How can an antibody cover a helical surface where greasy side chains lie beside charged and polar ones? It has to bury the first kind without leaving the others short of partners. That is the problem posed by the calponin-homology domain of nuclear anchorage protein 1 from Caenorhabditis elegans.

Target: KAQKNTFTRWINFHLEEHSSSGRIEDLFEDIRDGVLLCHLIEVLTGEALAVHKGRVSKRVHHIANLTTALTVLRRRGLELINNNAADIADGNPRIVLGLIWQIILHFQ

Starting antibody Fv: VH: QITLKESGPTLVKPTQTLTLTCTFSGFSGSFSRIAASWIRQPPGKALEWLASILHKRLIFYNPSLKSRLTVTKDTSKNQVVLTMTNMDPVDTATYYCARNDEFYFDYWGQGTLVTVSS VL: DIQMTQSPSSLSTSVGDRVTITCRASQDIYNLLAWYQQKPGKAPKLLIYDASTLQSGVASRFSGSGSGTDFTFTISSLQPEDVATYFCQQGYYFPFTFGQGTKLEIK

Computed backbone of the complex, before any changes:
Amino acid sequence: KAQKNTFTRWINFHLEEHSSSGRIEDLFEDIRDGVLLCHLIEVLTGEALAVHKGRVSKRVHHIANLTTALTVLRRRGLELINNNAADIADGNPRIVLGLIWQIILHFQ
Amino acid sequence: QITLKESGPTLVKPTQTLTLTCTFSGFSGSFSRIAASWIRQPPGKALEWLASILHKRLIFYNPSLKSRLTVTKDTSKNQVVLTMTNMDPVDTATYYCARNDEFYFDYWGQGTLVTVSS
Amino acid sequence: DIQMTQSPSSLSTSVGDRVTITCRASQDIYNLLAWYQQKPGKAPKLLIYDASTLQSGVASRFSGSGSGTDFTFTISSLQPEDVATYFCQQGYYFPFTFGQGTKLEIK
């Protein structure tokens, strides 16, 4: 089984605690707009994040959400040297899987 | 420098349960943030991944062996423990613990040969 | 499970020669591939990860390339201490799987 399935289950377990969040169904596609990642971080940290949502969503809004998420994670001490918002917005499997690994390891 | 050391019995009889302990030392930071794996190598054969543990509640097992494996992590002792039930002579192998760096194994213990025979 | 097929199974060549070993994955693993060196009686040593990135402390004569399903490991100028078995490993799918290895000897 692909690692993405196990990481998806872990993420969705935590998203159950978010009062207004959806769920991951396809990790590499559903993470791209940054909304679910921001919701995950809100659950894990207790912080409120400014999230751009909408039926019509542009890459600039995806990058903004992802940048917000990465900024919070870096402030919390995650070393995300090779992570950038553009690669996550593109759904790059190596970058996405590495990001989730680091989040899991940090927030246990 | 990080060091990993496997310990446990070197001879086990068929049907018995094997318990191996991996002790970590020389690392910086918290052991709770170290992911570890168990990997075995039968004599003259390819390596076979058994399990990885990221934290106490998140463990990945090789599906072909999942019913026989349990891995635990003890942060107070800097240890990861493998338990494998119903041992058989085909399970004779060198058993390694290793540190996971995301998708790969960057530090390994020396390994311990476990022989399963009557 | 993802099968990792190495070629050749063994190789005998001379000090100073260029060595090339290939690894093929049965499915797309992107660049999530590592190469290890294992000497007799010793644990594997990680040499290359993410297909082409050299692990810290590893000699620059070792290199890797490829993506998707086809990967290549190269020793630019073989040294006596490089006598070992070399394995590839994919990190994209569970279970993690290893190639059967390539035994490298010096003539």

All structures and effects on binding here are computed, not measured, and reflect how a prediction model judges the interface. Binder residues are marked HC (heavy chain) or LC (light chain), and unmarked residues are the target's. Numbering runs sequentially along each chain.

## Trial 1: HC 103

Q: Is HC phenylalanine 103 to tryptophan worth synthesizing for tighter binding?

A: No, it is predicted to bind far worse. HC Phe103, in CDR-H3, nestles against the target's Gln3, Arg94, Leu97 and Gly98. With tryptophan, no reliable complex emerges, perhaps because the larger ring does not fit.

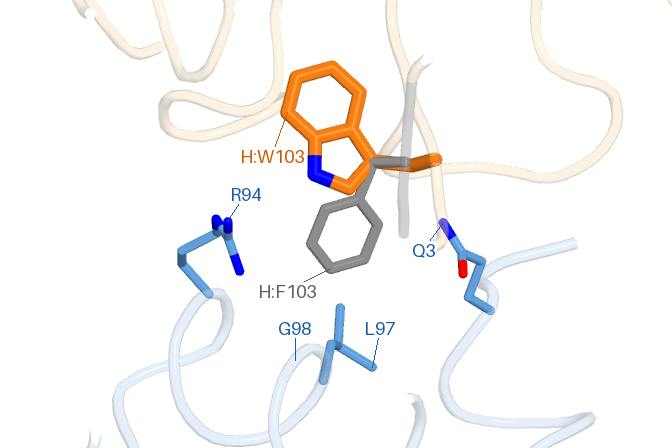
HC phenylalanine 103 to tryptophan is overlaid on the earlier pose, with the old side chain gray, the new orange, and target Gln3, Arg94, Leu97 and Gly98 blue. Dashes in these pictures mark polar contacts in a single prediction; only those that persist from model to model count as bonds in the text.

## Trial 2: HC 54

Q: Will HC leucine 54 to tryptophan make binding worse?

A: No, predicted binding is about equal. This CDR-H2 position keeps Trp101 and trades Ile104 for Phe7. Elsewhere, LC Tyr92 reaches Ala2, but HC Ala35 and HC Asn100 lose Trp101, and HC Phe60 loses Phe7. Gains and losses seem to cancel, and leucine stays.

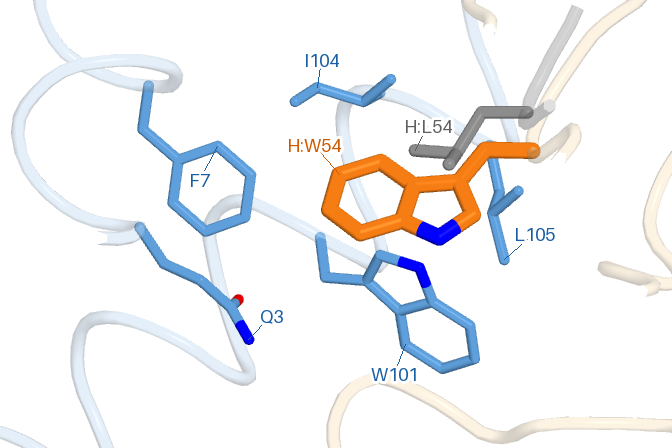
HC leucine 54 to tryptophan is shown with target Phe7, Trp101 and Ile104.

## Trial 3: LC 32

Q: Does LC leucine 32 to phenylalanine weaken or strengthen the grip?

A: It strengthens the predicted grip. In CDR-L1, leucine rests against Arg94 alone, whereas phenylalanine also covers Pro93 and Leu97. The broad ring plausibly buries more nonpolar surface, outweighing a lost contact between HC Ala35 and Trp101. The swap is carried forward.

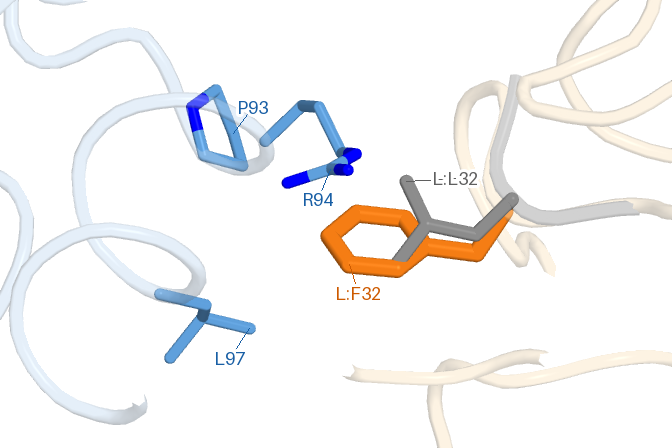
LC leucine 32 to phenylalanine is shown with target Pro93, Arg94 and Leu97.

## Trial 4: LC 93

Q: Would LC tyrosine 93 to phenylalanine improve, impair or maintain binding?

A: It is expected to impair binding severely. LC Tyr93, in CDR-L3, lies against Lys1 and Ala2, and without its hydroxyl the binder cannot be placed confidently. A polar group may matter here, though the contacts do not explain so large a loss.

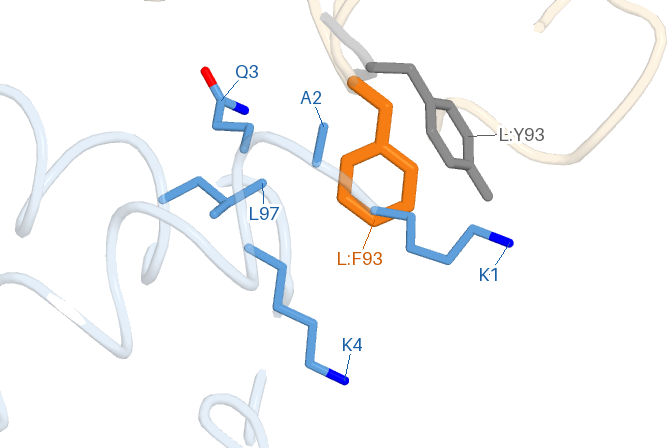
LC tyrosine 93 to phenylalanine is shown with target Lys1, Ala2 and Gln3.

## Trial 5: HC 54, 104; LC 92, 93

Q: Do HC leucine 54 to lysine, HC tyrosine 104 to glycine, LC tyrosine 92 to leucine and LC tyrosine 93 to phenylalanine enhance affinity over the best design so far?

A: No, predicted affinity is greatly diminished, and the pose is uncertain. The swaps put a charge beside Trp101 and Ile104, remove a ring from Phe28 and Leu97, and delete a side chain grazing Arg94. The LC 93 swap is already damaging alone, so the others cannot be judged.

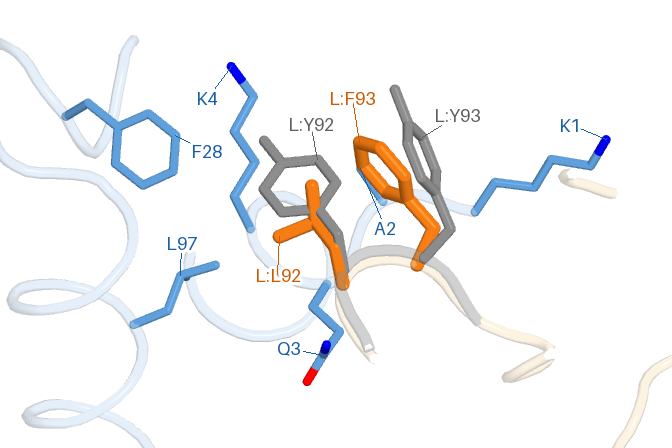
LC tyrosine 92 to leucine and tyrosine 93 to phenylalanine are overlaid on the earlier pose near target Lys1, Phe28 and Leu97.

## Trial 6: LC 92

Q: How does LC tyrosine 92 to valine alter recognition?

A: Modelled recognition worsens sharply. LC Tyr92 hydrogen-bonds to Gln3 through its backbone and leans on Phe28 and Leu97. Valine yields no dependable pose; short and branched, it may miss those residues or distort the loop.

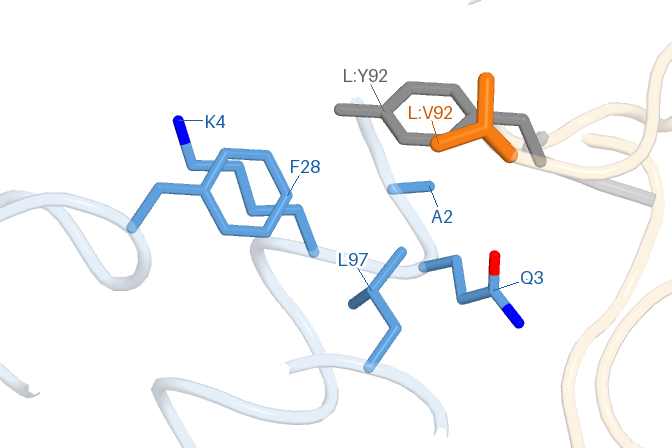
LC tyrosine 92 to valine is shown with target Gln3, Phe28 and Leu97.

## Trial 7: HC 32, 33, 104; LC 31

Q: Is a variant with HC serine 32 to glutamine, HC arginine 33 to valine, HC tyrosine 104 to aspartate and LC asparagine 31 to aspartate worth making?

A: No, predicted binding is far worse, with no convincing complex. HC Arg33 touches and hydrogen-bonds to His106, while the other three only brush Leu105 or Arg94. Losing the arginine is a plausible cause, but this trial does not isolate it.

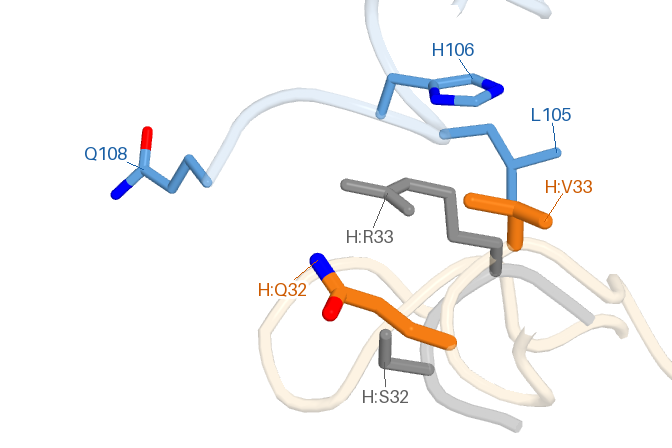
HC arginine 33 to valine and serine 32 to glutamine are shown with target Leu105, His106 and Gln108.

## Trial 8: HC 103; LC 32, 92, 94

Q: Will HC phenylalanine 103 to tyrosine, LC phenylalanine 32 to methionine, LC tyrosine 92 to asparagine and LC phenylalanine 94 to histidine make binding worse?

A: Yes, far worse in the prediction, which finds no secure pose. The original rings together cover much of the site, including Gln3, Arg94 and Leu97. More polar or flexible replacements probably loosen that packing, but none can be singled out.

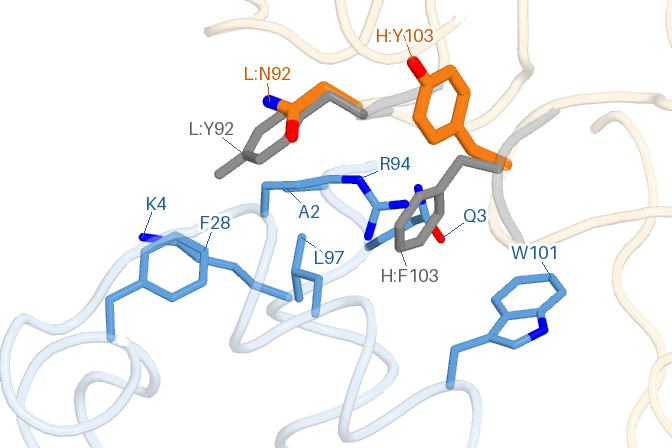
LC tyrosine 92 to asparagine and HC phenylalanine 103 to tyrosine are overlaid on the earlier pose near target Gln3, Phe28 and Leu97.

## Trial 9: HC 100, 102; LC 32, 93

Q: Do HC asparagine 100 to leucine, HC glutamate 102 to alanine, LC phenylalanine 32 to tryptophan and LC tyrosine 93 to methionine weaken or strengthen the grip?

A: They greatly weaken the computed grip, leaving the pose unresolved. Alanine cannot keep HC Glu102's salt bridge to Arg94 or its hydrogen bond to Gln102. The other swaps alter side chains facing Trp101, Pro93 and Lys1, so the cause may be shared.

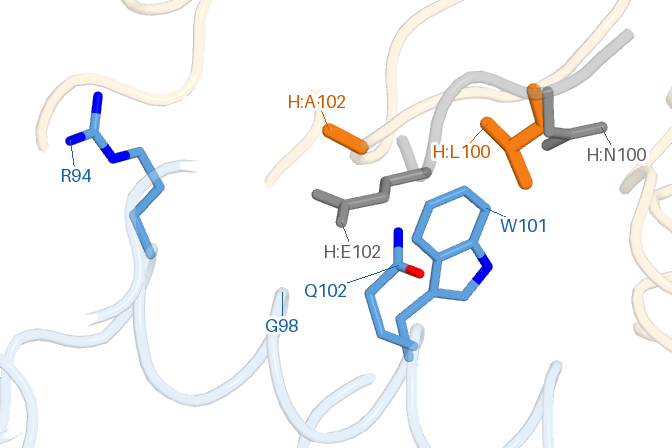
HC glutamate 102 to alanine and asparagine 100 to leucine are shown with target Arg94, Trp101 and Gln102.

## Trial 10: HC 54

Q: Would HC leucine 54 to tyrosine improve, impair or maintain binding?

A: It is predicted to impair binding badly. Leucine sits against Trp101 and Ile104, whereas tyrosine gives no trustworthy placement. A rigid ring may be hard to accommodate in this design, although the starting design tolerates tryptophan.

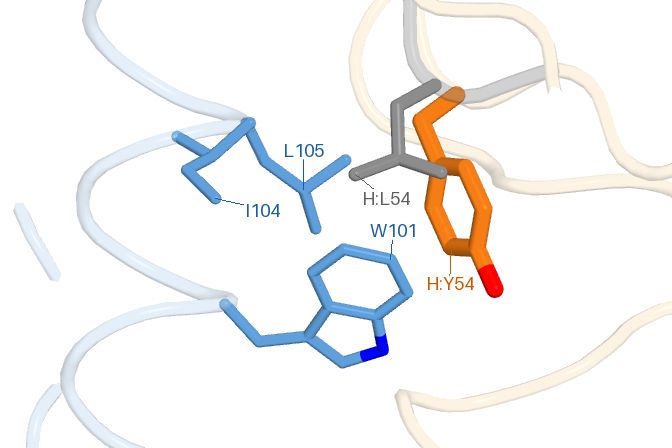
HC leucine 54 to tyrosine is shown with target Trp101, Ile104 and Leu105.

## Trial 11: HC 33

Q: Does HC arginine 33 to serine enhance affinity over the best design so far?

A: No, computed affinity falls steeply, and the pose becomes unreliable. HC Arg33, in CDR-H1, offers His106 both packing and a hydrogen bond. Serine, like valine earlier, is probably too short to do that job.

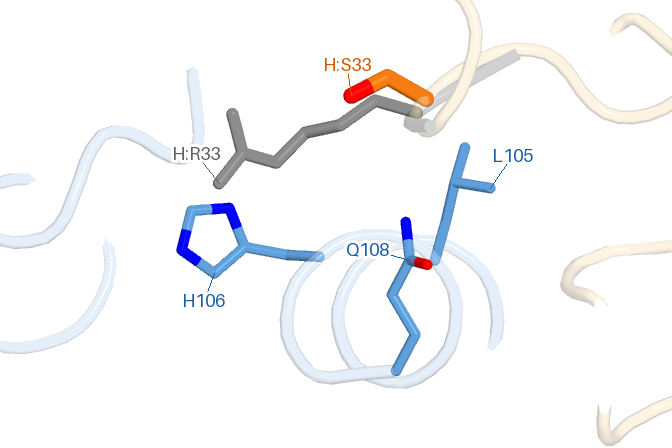
HC arginine 33 to serine is shown with target Leu105, His106 and Gln108.

## Trial 12: HC 102

Q: How does HC glutamate 102 to glutamine alter recognition?

A: Predicted recognition worsens drastically, with no well-defined complex. HC Glu102 pairs with Arg94, hydrogen-bonds to Gln102 and touches Gly98 and Trp101. Glutamine is similar in size but neutral, which suggests that the negative charge matters.

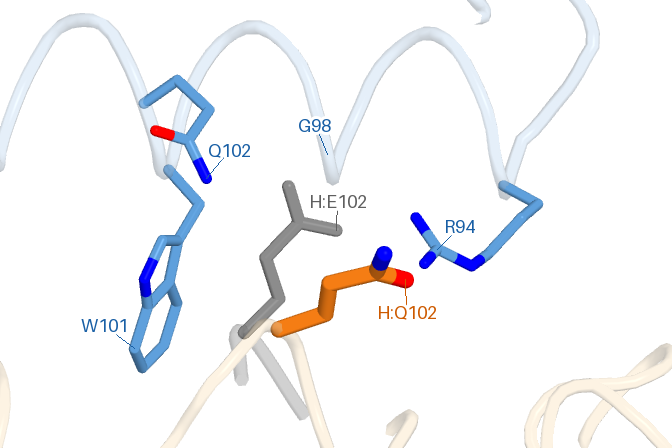
HC glutamate 102 to glutamine is overlaid on the earlier pose near target Arg94, Trp101 and Gln102.

## Trial 13: HC 54

Q: Is HC leucine 54 to tryptophan worth synthesizing on the best design so far?

A: No, it is now expected to bind far worse. Leucine's packing against Trp101 and Ile104 gives way to an uncertain pose. Only LC Phe32 distinguishes this variant from the neutral one in trial 2. The contacts do not explain the difference, but tolerance apparently depends on context.

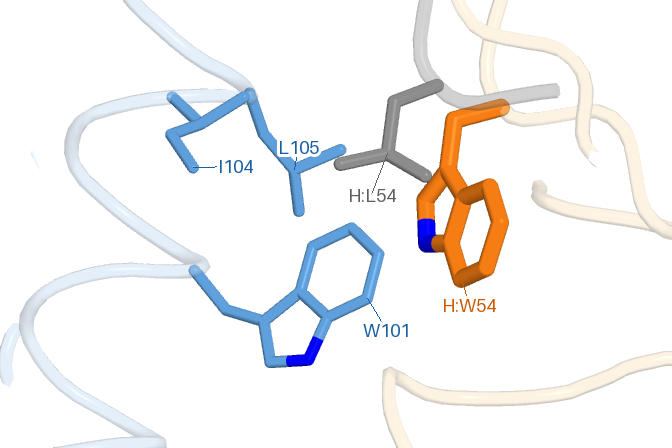
HC leucine 54 to tryptophan is shown with target Trp101, Ile104 and Leu105.

## Trial 14: HC 32; LC 50, 93, 94

Q: Will HC serine 32 to glycine, LC aspartate 50 to threonine, LC tyrosine 93 to glutamate and LC phenylalanine 94 to valine make binding worse?

A: Yes, modelled binding is far worse, with no credible pose. HC Ser32 only skims Leu105, but LC Asp50 forms a salt bridge with Arg94, and the two rings cover Lys1, Ala2 and Gln3. Lost charge pairing and lost packing could both contribute.

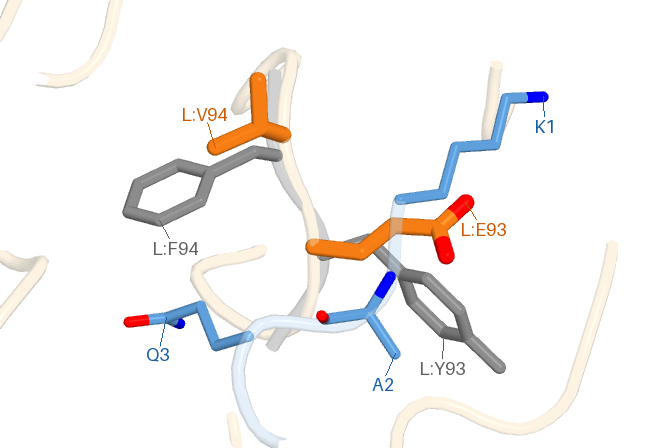
LC tyrosine 93 to glutamate and phenylalanine 94 to valine are overlaid on the earlier pose near target Lys1, Ala2 and Gln3.

## Trial 15: LC 94

Q: Does LC phenylalanine 94 to tryptophan weaken or strengthen the grip?

A: It strengthens the predicted grip. Tryptophan keeps the backbone hydrogen bond with Lys1 and the packing against Gln3, and adds a hydrogen bond to Thr6. Its ring NH, which phenylalanine lacks, may explain the gain. HC Phe103 also reaches Phe7, while LC Tyr92 loses a bond to Gln3. The swap is carried forward.

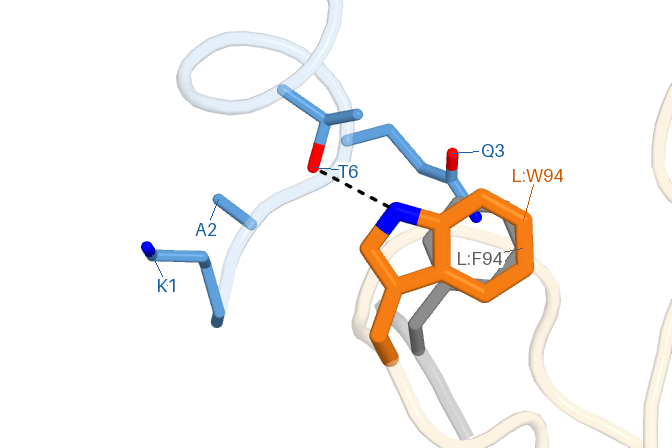
LC phenylalanine 94 to tryptophan is shown with target Lys1, Gln3 and Thr6.

## Trial 16: HC 54, 55, 60; LC 93

Q: Would HC leucine 54 to isoleucine, HC histidine 55 to threonine, HC phenylalanine 60 to methionine and LC tyrosine 93 to aspartate improve, impair or maintain binding?

A: They are predicted to improve it greatly. Where LC Tyr93 simply packs, LC Asp93 hydrogen-bonds to the backbone of Lys1, Ala2 and Gln3. A short carboxylate plausibly suits the free NH groups at the start of this helix.

HC Thr55 and HC Met60 retain contact with Gln108 and Thr6 respectively. HC Ile54 only grazes the target, while HC Leu58 picks up Ile104. Nearby in CDR-L3, LC Tyr92 changes its bonding to Gln3, and LC Trp94 gains Ala2 but loses its backbone bond with Lys1. No single swap can take the credit, and all four are kept.

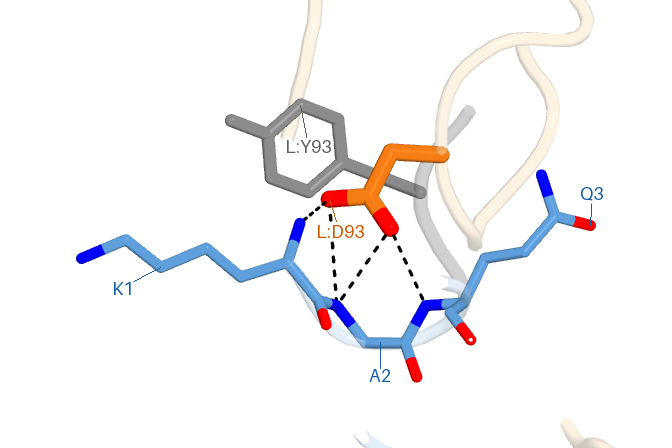
LC tyrosine 93 to aspartate is shown with target Lys1, Ala2 and Gln3.

## Trial 17: HC 35

Q: Does HC alanine 35 to aspartate enhance affinity over the best design so far?

A: No, predicted affinity is far lower. HC Ala35 tucks against Trp101, and aspartate leaves the binder without a settled pose. Burying a larger, charged group against that ring is probably costly, and alanine stays.

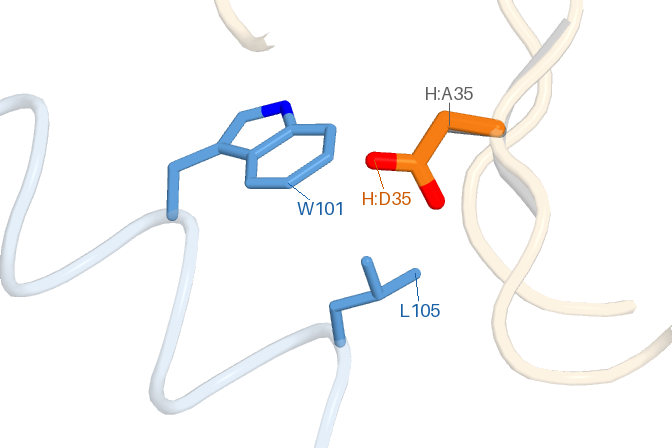
HC alanine 35 to aspartate is overlaid on the earlier pose near target Trp101 and Leu105.

## What the predictions favor

The overall best design carries the swaps from trials 3, 15 and 16. Its interface is confidently modelled, and it is predicted to bind far better than the start.

Final sequence: VH: QITLKESGPTLVKPTQTLTLTCTFSGFSGSFSRIAASWIRQPPGKALEWLASIITKRLIMYNPSLKSRLTVTKDTSKNQVVLTMTNMDPVDTATYYCARNDEFYFDYWGQGTLVTVSS VL: DIQMTQSPSSLSTSVGDRVTITCRASQDIYNFLAWYQQKPGKAPKLLIYDASTLQSGVASRFSGSGSGTDFTFTISSLQPEDVATYFCQQGYDWPFTFGQGTKLEIK

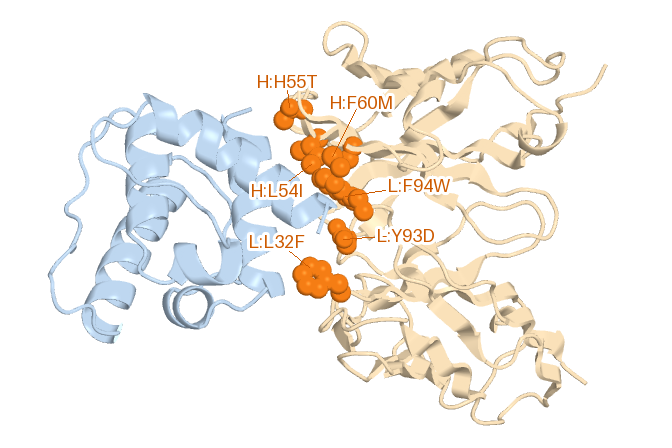
The final complex shows the target in pale blue, the binder in pale orange, and side chains that differ from the start as orange spheres.

The predictions favor aromatic packing around Pro93, Arg94 and Leu97, supplied by phenylalanines at HC 103 and LC 32. They favor negative charge facing Arg94, from HC Glu102 and possibly LC Asp50, a long hydrogen-bond donor at HC 33 for His106, and a small nonpolar residue at HC 35 against Trp101. Near the start of the target's first helix, they favor LC Tyr92, LC Trp94 and, at least with its companion swaps, LC Asp93.

They argue against enlarging HC Phe103, neutralizing HC Glu102, shortening HC Arg33 or LC Tyr92, and placing aspartate at HC 35 or phenylalanine at LC 93. At HC 54, a medium aliphatic side chain is the safer choice, since large rings are at best neutral.